Shaping a nanobody against a DUF7344 domain

The binder covered a mostly helical surface on a DUF7344 domain-containing protein from Haloferacales. One side offered a hydrophobic patch ending in a loop with a glutamate, and the other was a helix lined with acidic and basic side chains. The structures here were computed, not measured, as was every judgement of whether a substitution strengthened, weakened or preserved binding.

The target sequence: MEQQTNSVTTSTALELLKNPCRKALLQQLILVEQQPVHLDHLIGLLPDGNSPEAQAQLKTELHHIHLPKLADADVIAYNQTDETISYRSTRKIEKLIDFIDTSL

The starting nanobody: QVQLQESGGGLVQPGGSLRLSCTASESIRRFFIMGWYRQISGKERELVARILTSSDVADYSDSVKGRFTITRDNTKNTVYLQMNSLKRGDTAVYYCNASSNDDEYPENIWGQGTQVTVSS

Structure prediction before any mutation:
């Protein structure tokens, strides 16, 4: 039986949100109601995905860097085989995004 | 007590346009997410579009993507839904929703709804 006693520390949450790509990805995941969602769908929603070349580069960075960081922090569930992502509702992340966007 | 007031619904022909407005009785910055849902007769309420009130980041259901645009104007405490290329299947009551991310005093507030009818 799995016990969900861990939460994202403030230090980890701030580290995740420092990167504009990870912040933008999380903003989209917060808004998407139907999950899991395919990685390619999310790439099409991100501001850096304006061309097929840019989308391919972004996908590489997400797969190798950003999605593993988010998954290790238990902020998302990433299924590499299916290339699907589920957001794990994290109130601390949401409050920090809101604070960054309104106060800073 | 915060209230949401929708307006802009009405009767329109297929292919037409409408703009819905949702005005809050207080600043929309109080909420984290605002959006539009609709209820087609005989069905459960479904998401149409949502926007973060702190930014212009938005998401849309597949059925309206490319045709509808959600925007916000914090100075007017208002969220808009621009509906273009309307189809008969868009006929529904449209509801504004606002929700907070406050742990102690969470809020989830609905407007009374505005009817959109697409008919020739």
């Amino acid at each position: 039986m799995e016990q969900q006693t861990n939460s994202v520390t403030t230090s980890t949450a701030l580290e995740l949100l420092k990167n504009p790509c990870r912040k933008a990805l999380l903003q989209q995941l917060i808004l998407v109601e139907q999950q899991p969602v395919h990685l390619d769908h999310l790439i099409g929603l991100l501001p850096d995905g304006n061309s097929p070349e840019a989308q391919a580069q972004l996908k590489t960075e997400l797969h190798h860097i950003h999605l593993p960081k988010l998954a290790d922090a238990d902020v998302i569930a990433y299924n590499q085989t299916d290339e699907t992502i589920s957001y794990r509702s994290t109130r601390k992340i949401e409050k920090l995004i809101d604070f960054i966007d309104t106060s800073l | 007590q915060v209230q949401l007031q929708e307006s802009g619904g009405g009767l329109v022909q297929p292919g037409g346009s409408l703009r819905l407005s949702c005005t809050a009785s207080e600043s929309i910055r109080r909420f984290f997410i605002m959006g539009w849902y609709r209820q087609i007769s005989g069905k459960e309420r479904e998401l149409v579009a949502r926007i973060l009130t702190s930014s212009d980041v938005a998401d849309y259901s597949d059925s309206v993507k490319g045709r509808f645009t959600i925007t916000r104007d914090n100075t007017k405490n208002t969220v808009y839904l621009q509906m273009n290329s309307l189809k008969r299947g868009d006929t529904a009551v449209y509801y504004c929703n606002a929700s907070s991310n406050d742990d102690e005093y969470p809020e989830n507030i609905w407007g009374q709804g505005t009817q959109v009818t697409v008919s020739s």

Numbering runs sequentially along each chain, without an antibody scheme. Substitutions always refer to the binder, and each step was made on the running best and compared with it.

At the start, the binder's Ile33, Leu52, Val57 and Asp59 surrounded the target's Leu31. Phe32 in CDR1 lay against the target's Ile30, Glu94 and Asp98, framework Tyr37 hydrogen-bonded to its Glu33, and Asp103 in CDR3 formed salt bridges with its Arg91 and Lys95.

The first step, Ser54Ala/Asn101Lys/Asp103Glu, was predicted to impair binding. Ala54 in CDR2 settled against the target's Asp101, and Lys101 traded a backbone hydrogen bond with the target's Arg91 for a salt bridge to its Asp98. Glu103 kept only the bridge to Lys95. Losing both links to Arg91 may have outweighed the gains.

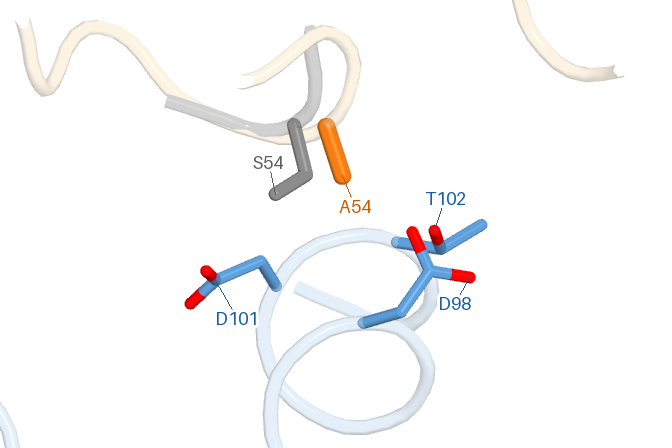
Ser54Ala beside target Asp98, Asp101 and Thr102, with the old side chain gray, the new one orange and target residues blue. Here and below, any dashes link polar atoms that lie close in one sampled model; the text follows the consensus of the predictions, so the two can differ.

With Ile28Leu/Phe32Leu, computed binding went down. Position 28 in CDR1 had no stable contact either way. Leu32 still reached the target's Ile30 but lost Glu94 and Asp98, suggesting that the broad aromatic ring spanned a gap that leucine could not.

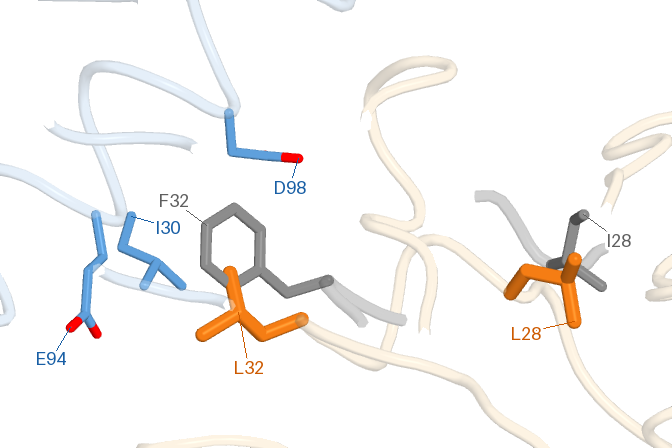
Phe32Leu and Ile28Leu with target Ile30, Glu94 and Asp98.

Val57Lys/Asp59Lys/Asn101Thr was expected to reduce affinity sharply. No reliable pose emerged, so the new contacts are unknown. The original CDR2 residues had rested on the target's Gln27, Leu31 and Val32, a largely nonpolar spot that probably suited two lysines poorly.

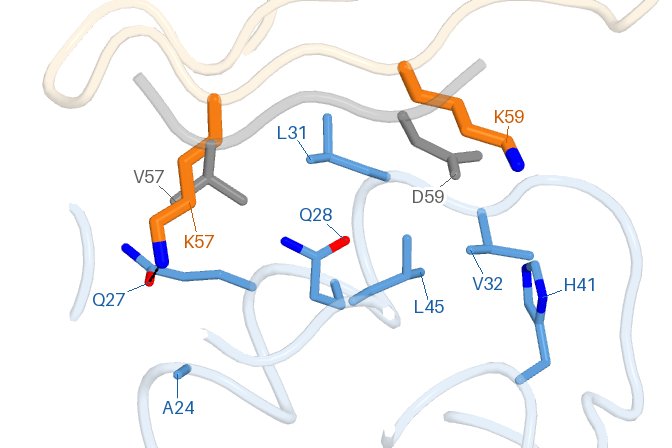
Asp59Lys and Val57Lys near target Gln27, Gln28, Leu31 and Val32.

Predicted binding was far weaker for Arg50Gly/Asp102Gly, which also lacked a dependable pose. Arg50 in CDR2 had only grazed the target's Ile30, Leu31 and Glu33, and Asp102 in CDR3 its Arg91. Such light contacts did not explain the loss, though two glycines might have loosened the binder's structure.

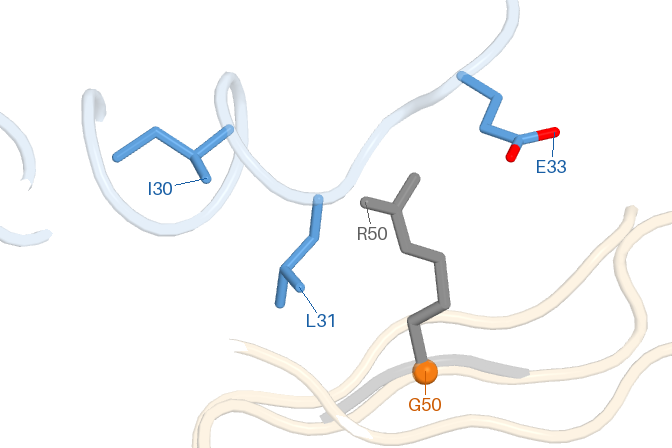
Arg50Gly overlaid on the earlier pose, with target Ile30, Leu31 and Glu33.

Leu52Met/Ser54Gly/Asp59Leu was predicted to improve binding and became the running best. Met52 added the target's Ile30 to its contacts with Gln27 and Leu31, while Gly54 stayed at the fringe. Leu59 kept the target's Leu31 and Val32 and also reached Leu45. Replacing a charge with hydrocarbon on this greasy patch plausibly helped, although the substitutions were not separated. The binder's Arg50 also moved against the target's Glu33, and Ser55 against its Asp101.

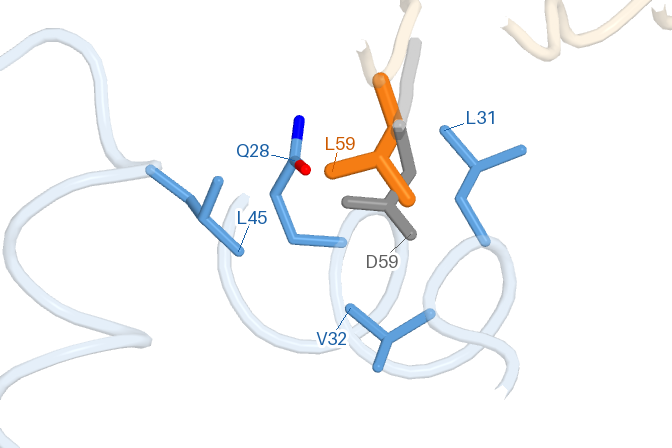
Asp59Leu with target Gln28, Leu31, Val32 and Leu45.

Ile51Gln/Leu59Gln/Asp102Arg was predicted to be harmful. Neither Gln51 nor Arg102 held a lasting contact, where their predecessors had made faint ones. Gln59 stayed on the target's Leu31 and Val32 but lost Leu45, consistent with a polar amide fitting this patch less well than leucine.

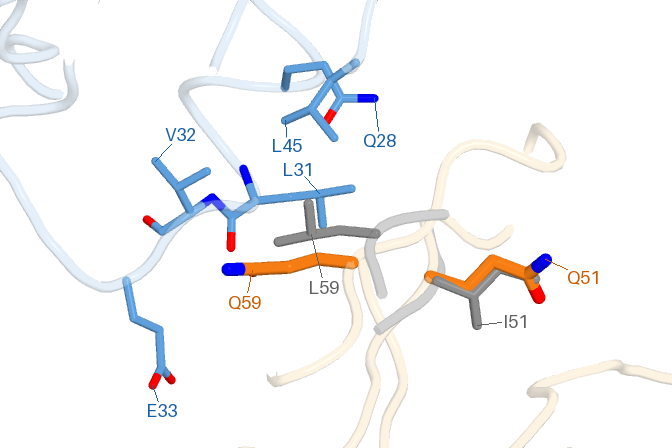
Leu59Gln and Ile51Gln near target Leu31, Val32 and Leu45.

Computed binding fell steeply with Phe32His/Ile51Val/Leu59Val. His32 lost the target's Ile30 and only brushed Glu94 and Asp98. The shorter Val59 retained Leu31 alone, while Val51 remained peripheral. Thinner hydrophobic packing at two places was a likely cause.

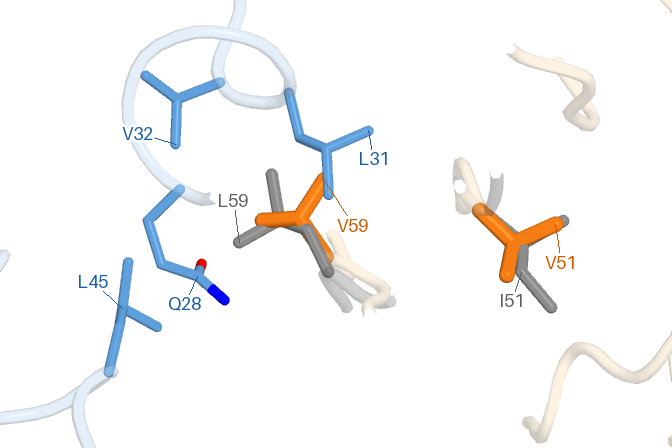
Leu59Val and Ile51Val near target Leu31, Val32 and Leu45.

Arg50Tyr/Ser55Val/Asn101Asp was expected to reduce affinity greatly, and it could not be placed with confidence. In the running best, Arg50 hydrogen-bonded to the backbone of the target's Leu31 and lay against Glu33. Tyrosine lacks the positive charge that suits this spot, though the other two substitutions could also have contributed.

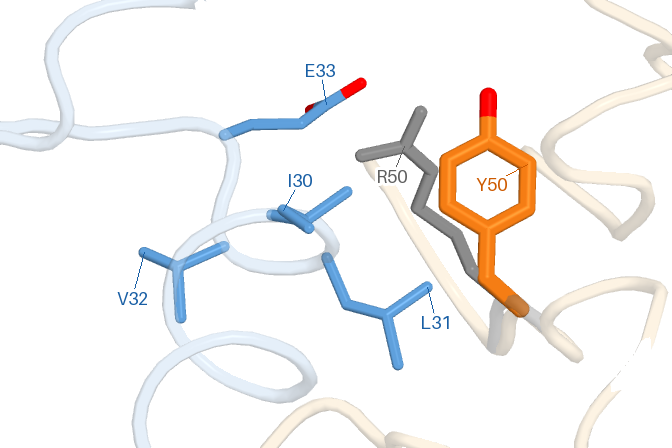
Arg50Tyr overlaid on the earlier pose, with target Ile30, Leu31, Val32 and Glu33.

For Ile33Asp/Met52Glu, predicted binding was much weaker, with no trustworthy pose. Both original side chains had covered the target's Leu31. Burying carboxylates there would strip them of water without offering a positive partner, a likely reason for the loss.

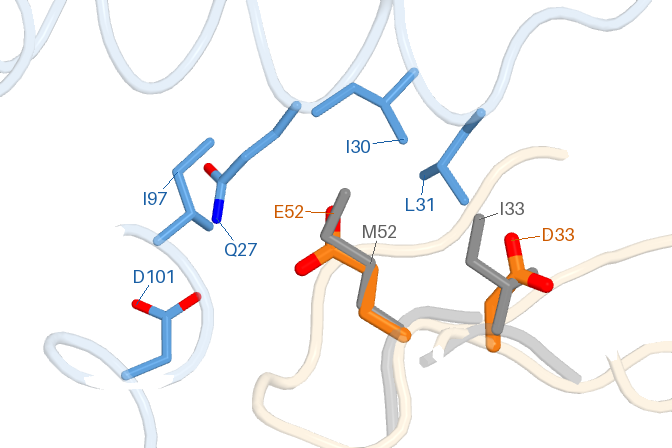
Met52Glu and Ile33Asp overlaid on the earlier pose, near target Gln27, Ile30 and Leu31.

Phe32Leu/Met52Ile was predicted to impair binding severely and left the pose uncertain. Both original residues had touched the target's Ile30. The replacements were still hydrophobic, so shape probably mattered: leucine has less surface than phenylalanine, and isoleucine branches close to the backbone.

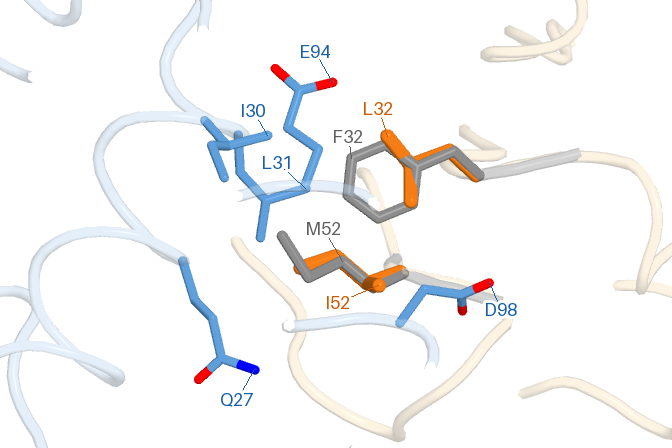
Met52Ile and Phe32Leu overlaid on the earlier pose, near target Ile30, Leu31, Glu94 and Asp98.

Computed binding dropped a long way with Ser55Asn/Leu59Asp/Asp103Leu, and no convincing complex was found. Asp59 returned a charge to the hydrophobic patch, Leu103 could not maintain the salt bridge with the target's Arg91, and Asn55 added bulk beside its Asp101. Any of these might have hurt.

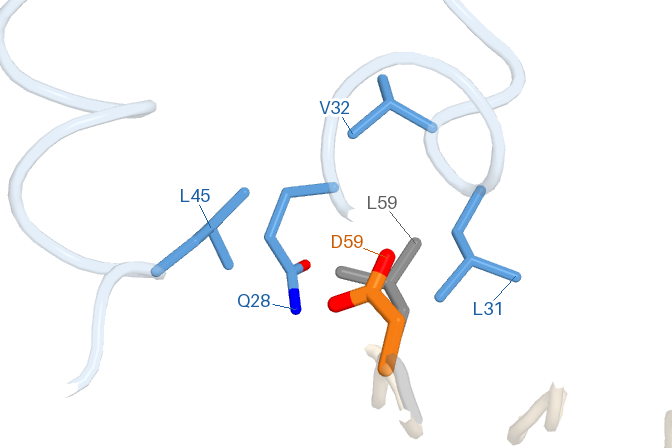
Leu59Asp overlaid on the earlier pose, with target Gln28, Leu31, Val32 and Leu45.

Phe32Leu/Val57Phe/Asn101Phe was predicted to be very harmful. Phe57 extended from the target's Gln27 to Ala24 and Gln28, and Phe101 gained packing on its Lys95 and Asp98 and a backbone hydrogen bond with Arg91. Leu32, however, held only Glu94, and the binder's Met52 lost the target's Ile30. The added contacts apparently could not offset these losses.

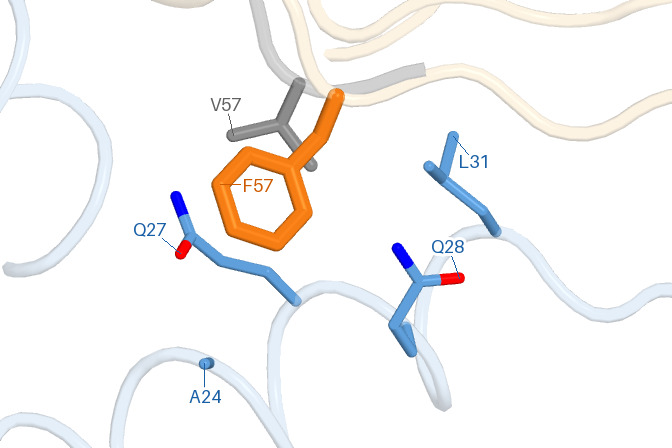
Val57Phe with target Ala24, Gln27, Gln28 and Leu31.

Arg29Thr/Gly54Asn was predicted to be harmless, leaving computed binding about level and the running best unchanged. In CDR1, Thr29 gave up arginine's salt bridge with the target's Asp98 and its contact with Thr102. Asn54 formed hydrogen bonds to those same residues, so the effects may have cancelled.

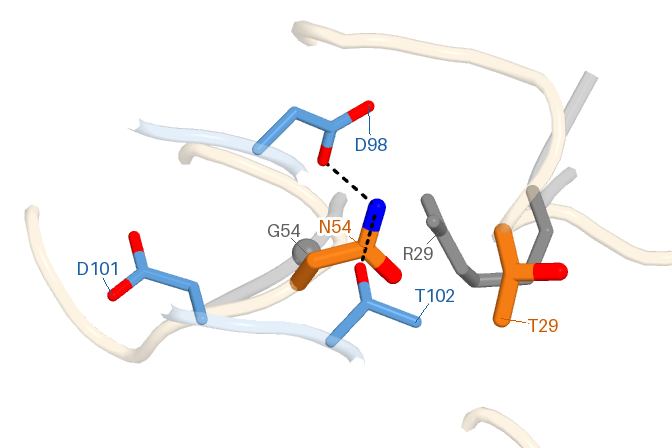
Gly54Asn and Arg29Thr with target Asp98, Asp101 and Thr102.

Ile51Ser/Met52Leu was expected to enhance affinity and was carried forward as the running best. Ser51, like isoleucine, scarcely met the target's Leu31, and the restored Leu52 kept Gln27 and Leu31 while giving up Ile30. These contacts did not explain the gain. The binder's Arg50, however, now formed a salt bridge with the target's Glu33, perhaps because its neighbours let it shift.

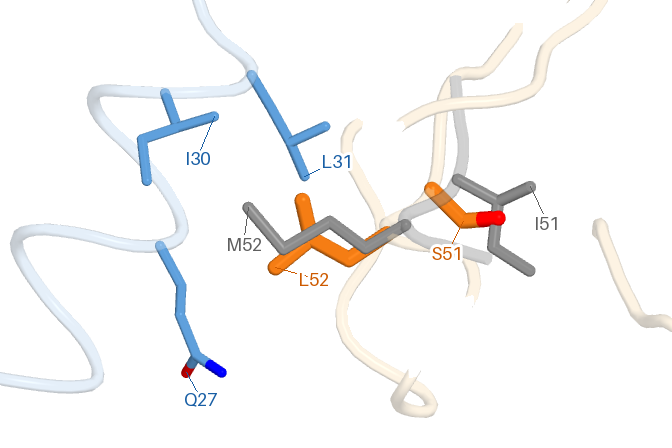
Met52Leu and Ile51Ser with target Gln27, Ile30 and Leu31.

Predicted binding was far weaker after Arg50Asn/Ser55Lys, and the pose was unresolved. Asparagine is too short and neutral to reproduce arginine's bridge to the target's Glu33. Lys55 might have paired with the target's Asp101, but nothing showed that it did.

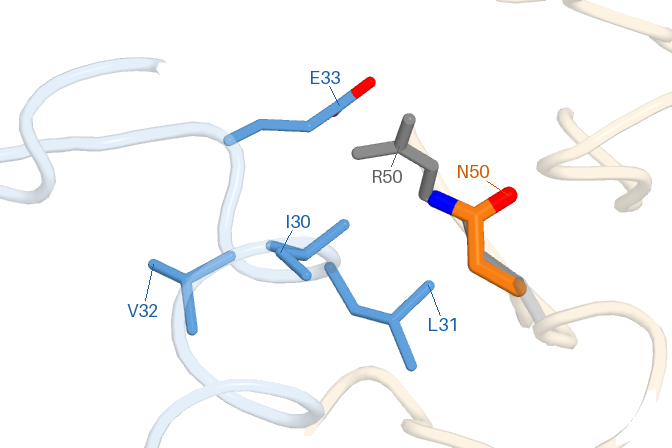
Arg50Asn overlaid on the earlier pose, with target Ile30, Leu31, Val32 and Glu33.

Ile33Met/Ser55Asp/Asp103Glu was predicted to impair binding heavily, with no credible pose. Asp55 put a negative charge where serine had touched the target's Asp101, inviting repulsion. The other substitutions kept their chemistry but lengthened side chains that had met the target's Leu31 and Arg91.

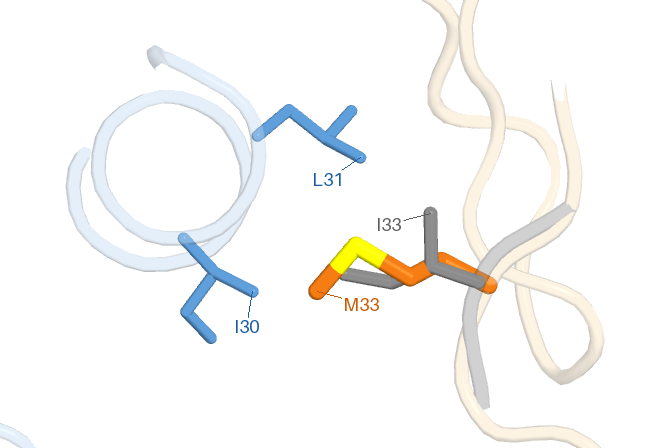
Ile33Met overlaid on the earlier pose, with target Ile30 and Leu31.

Computed binding declined with Gly54Ser/Leu59Asp, which restored two starting residues. Ser54 gained contact with the target's Asp98, but Asp59 lost Leu45. The binder's Ala58 also lost a backbone hydrogen bond to the target's Gln28, and Ser55 left Asp101. This supported keeping Gly54 and Leu59 as a pair, without dividing the credit.

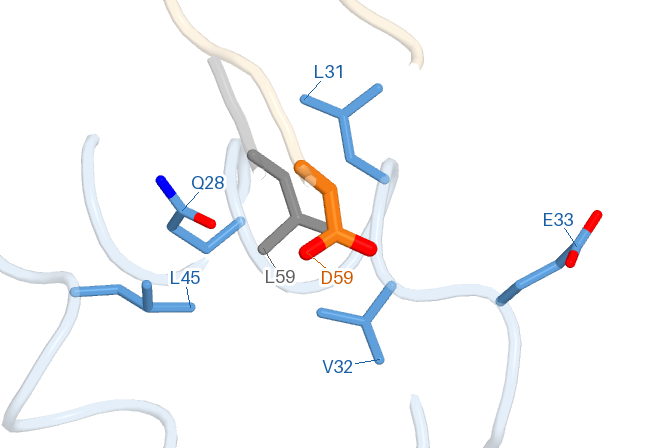
Leu59Asp near target Gln28, Leu31, Val32 and Leu45.

Arg29His/Arg50Tyr was expected to reduce affinity drastically and gave no reliable placement. By then Arg29 only skimmed the target's Thr102, whereas Arg50 engaged both its Glu33 and the Leu31 backbone, making position 50 the likelier cause.

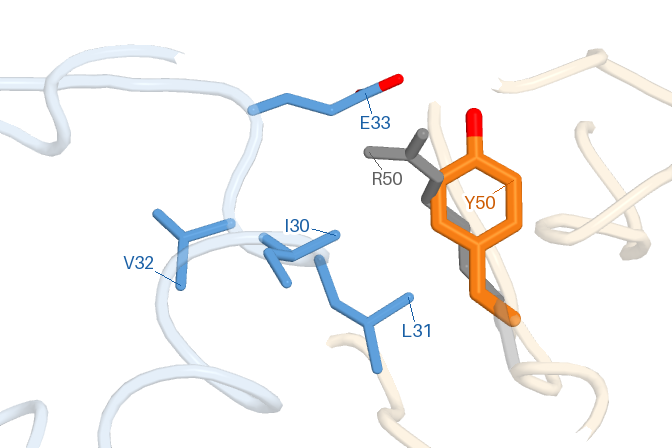
Arg50Tyr overlaid on the earlier pose, with target Ile30, Leu31, Val32 and Glu33.

The best design overall came from the Ile51Ser/Met52Leu step and differed from the start by Ile51Ser/Ser54Gly/Asp59Leu. Its predicted binding was far stronger than the starting nanobody's, and its interface was modelled with confidence.

Its sequence: QVQLQESGGGLVQPGGSLRLSCTASESIRRFFIMGWYRQISGKERELVARSLTGSDVALYSDSVKGRFTITRDNTKNTVYLQMNSLKRGDTAVYYCNASSNDDEYPENIWGQGTQVTVSS

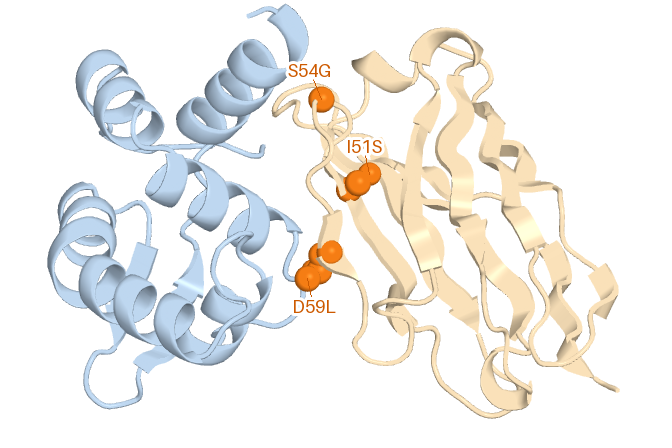
The final complex, with the target pale blue, the binder pale orange and side chains that differ from the start as orange spheres.

The predictions favored a hydrophobic cover over the target's Leu31, built from the binder's Ile33, Leu52 and Leu59, with Val57 alongside on the target's Gln27. At position 59, leucine reached the target's Val32 and Leu45 together, which aspartate, glutamine and valine did not. At position 32 they favored phenylalanine, spanning the target's Ile30, Glu94 and Asp98.

Around that core, they favored matched polar partners: the binder's Arg50 and Tyr37 for the target's Glu33, Asp103 for its Arg91, and a small Ser55 beside its Asp101. Every variant that replaced Phe32, Arg50, Ser55 or Asp103 had weaker predicted binding, although each carried other substitutions too. The modelled results argued against placing charges on the hydrophobic patch, shrinking the side chains that covered it, or adding contacts at the rim at the expense of the core.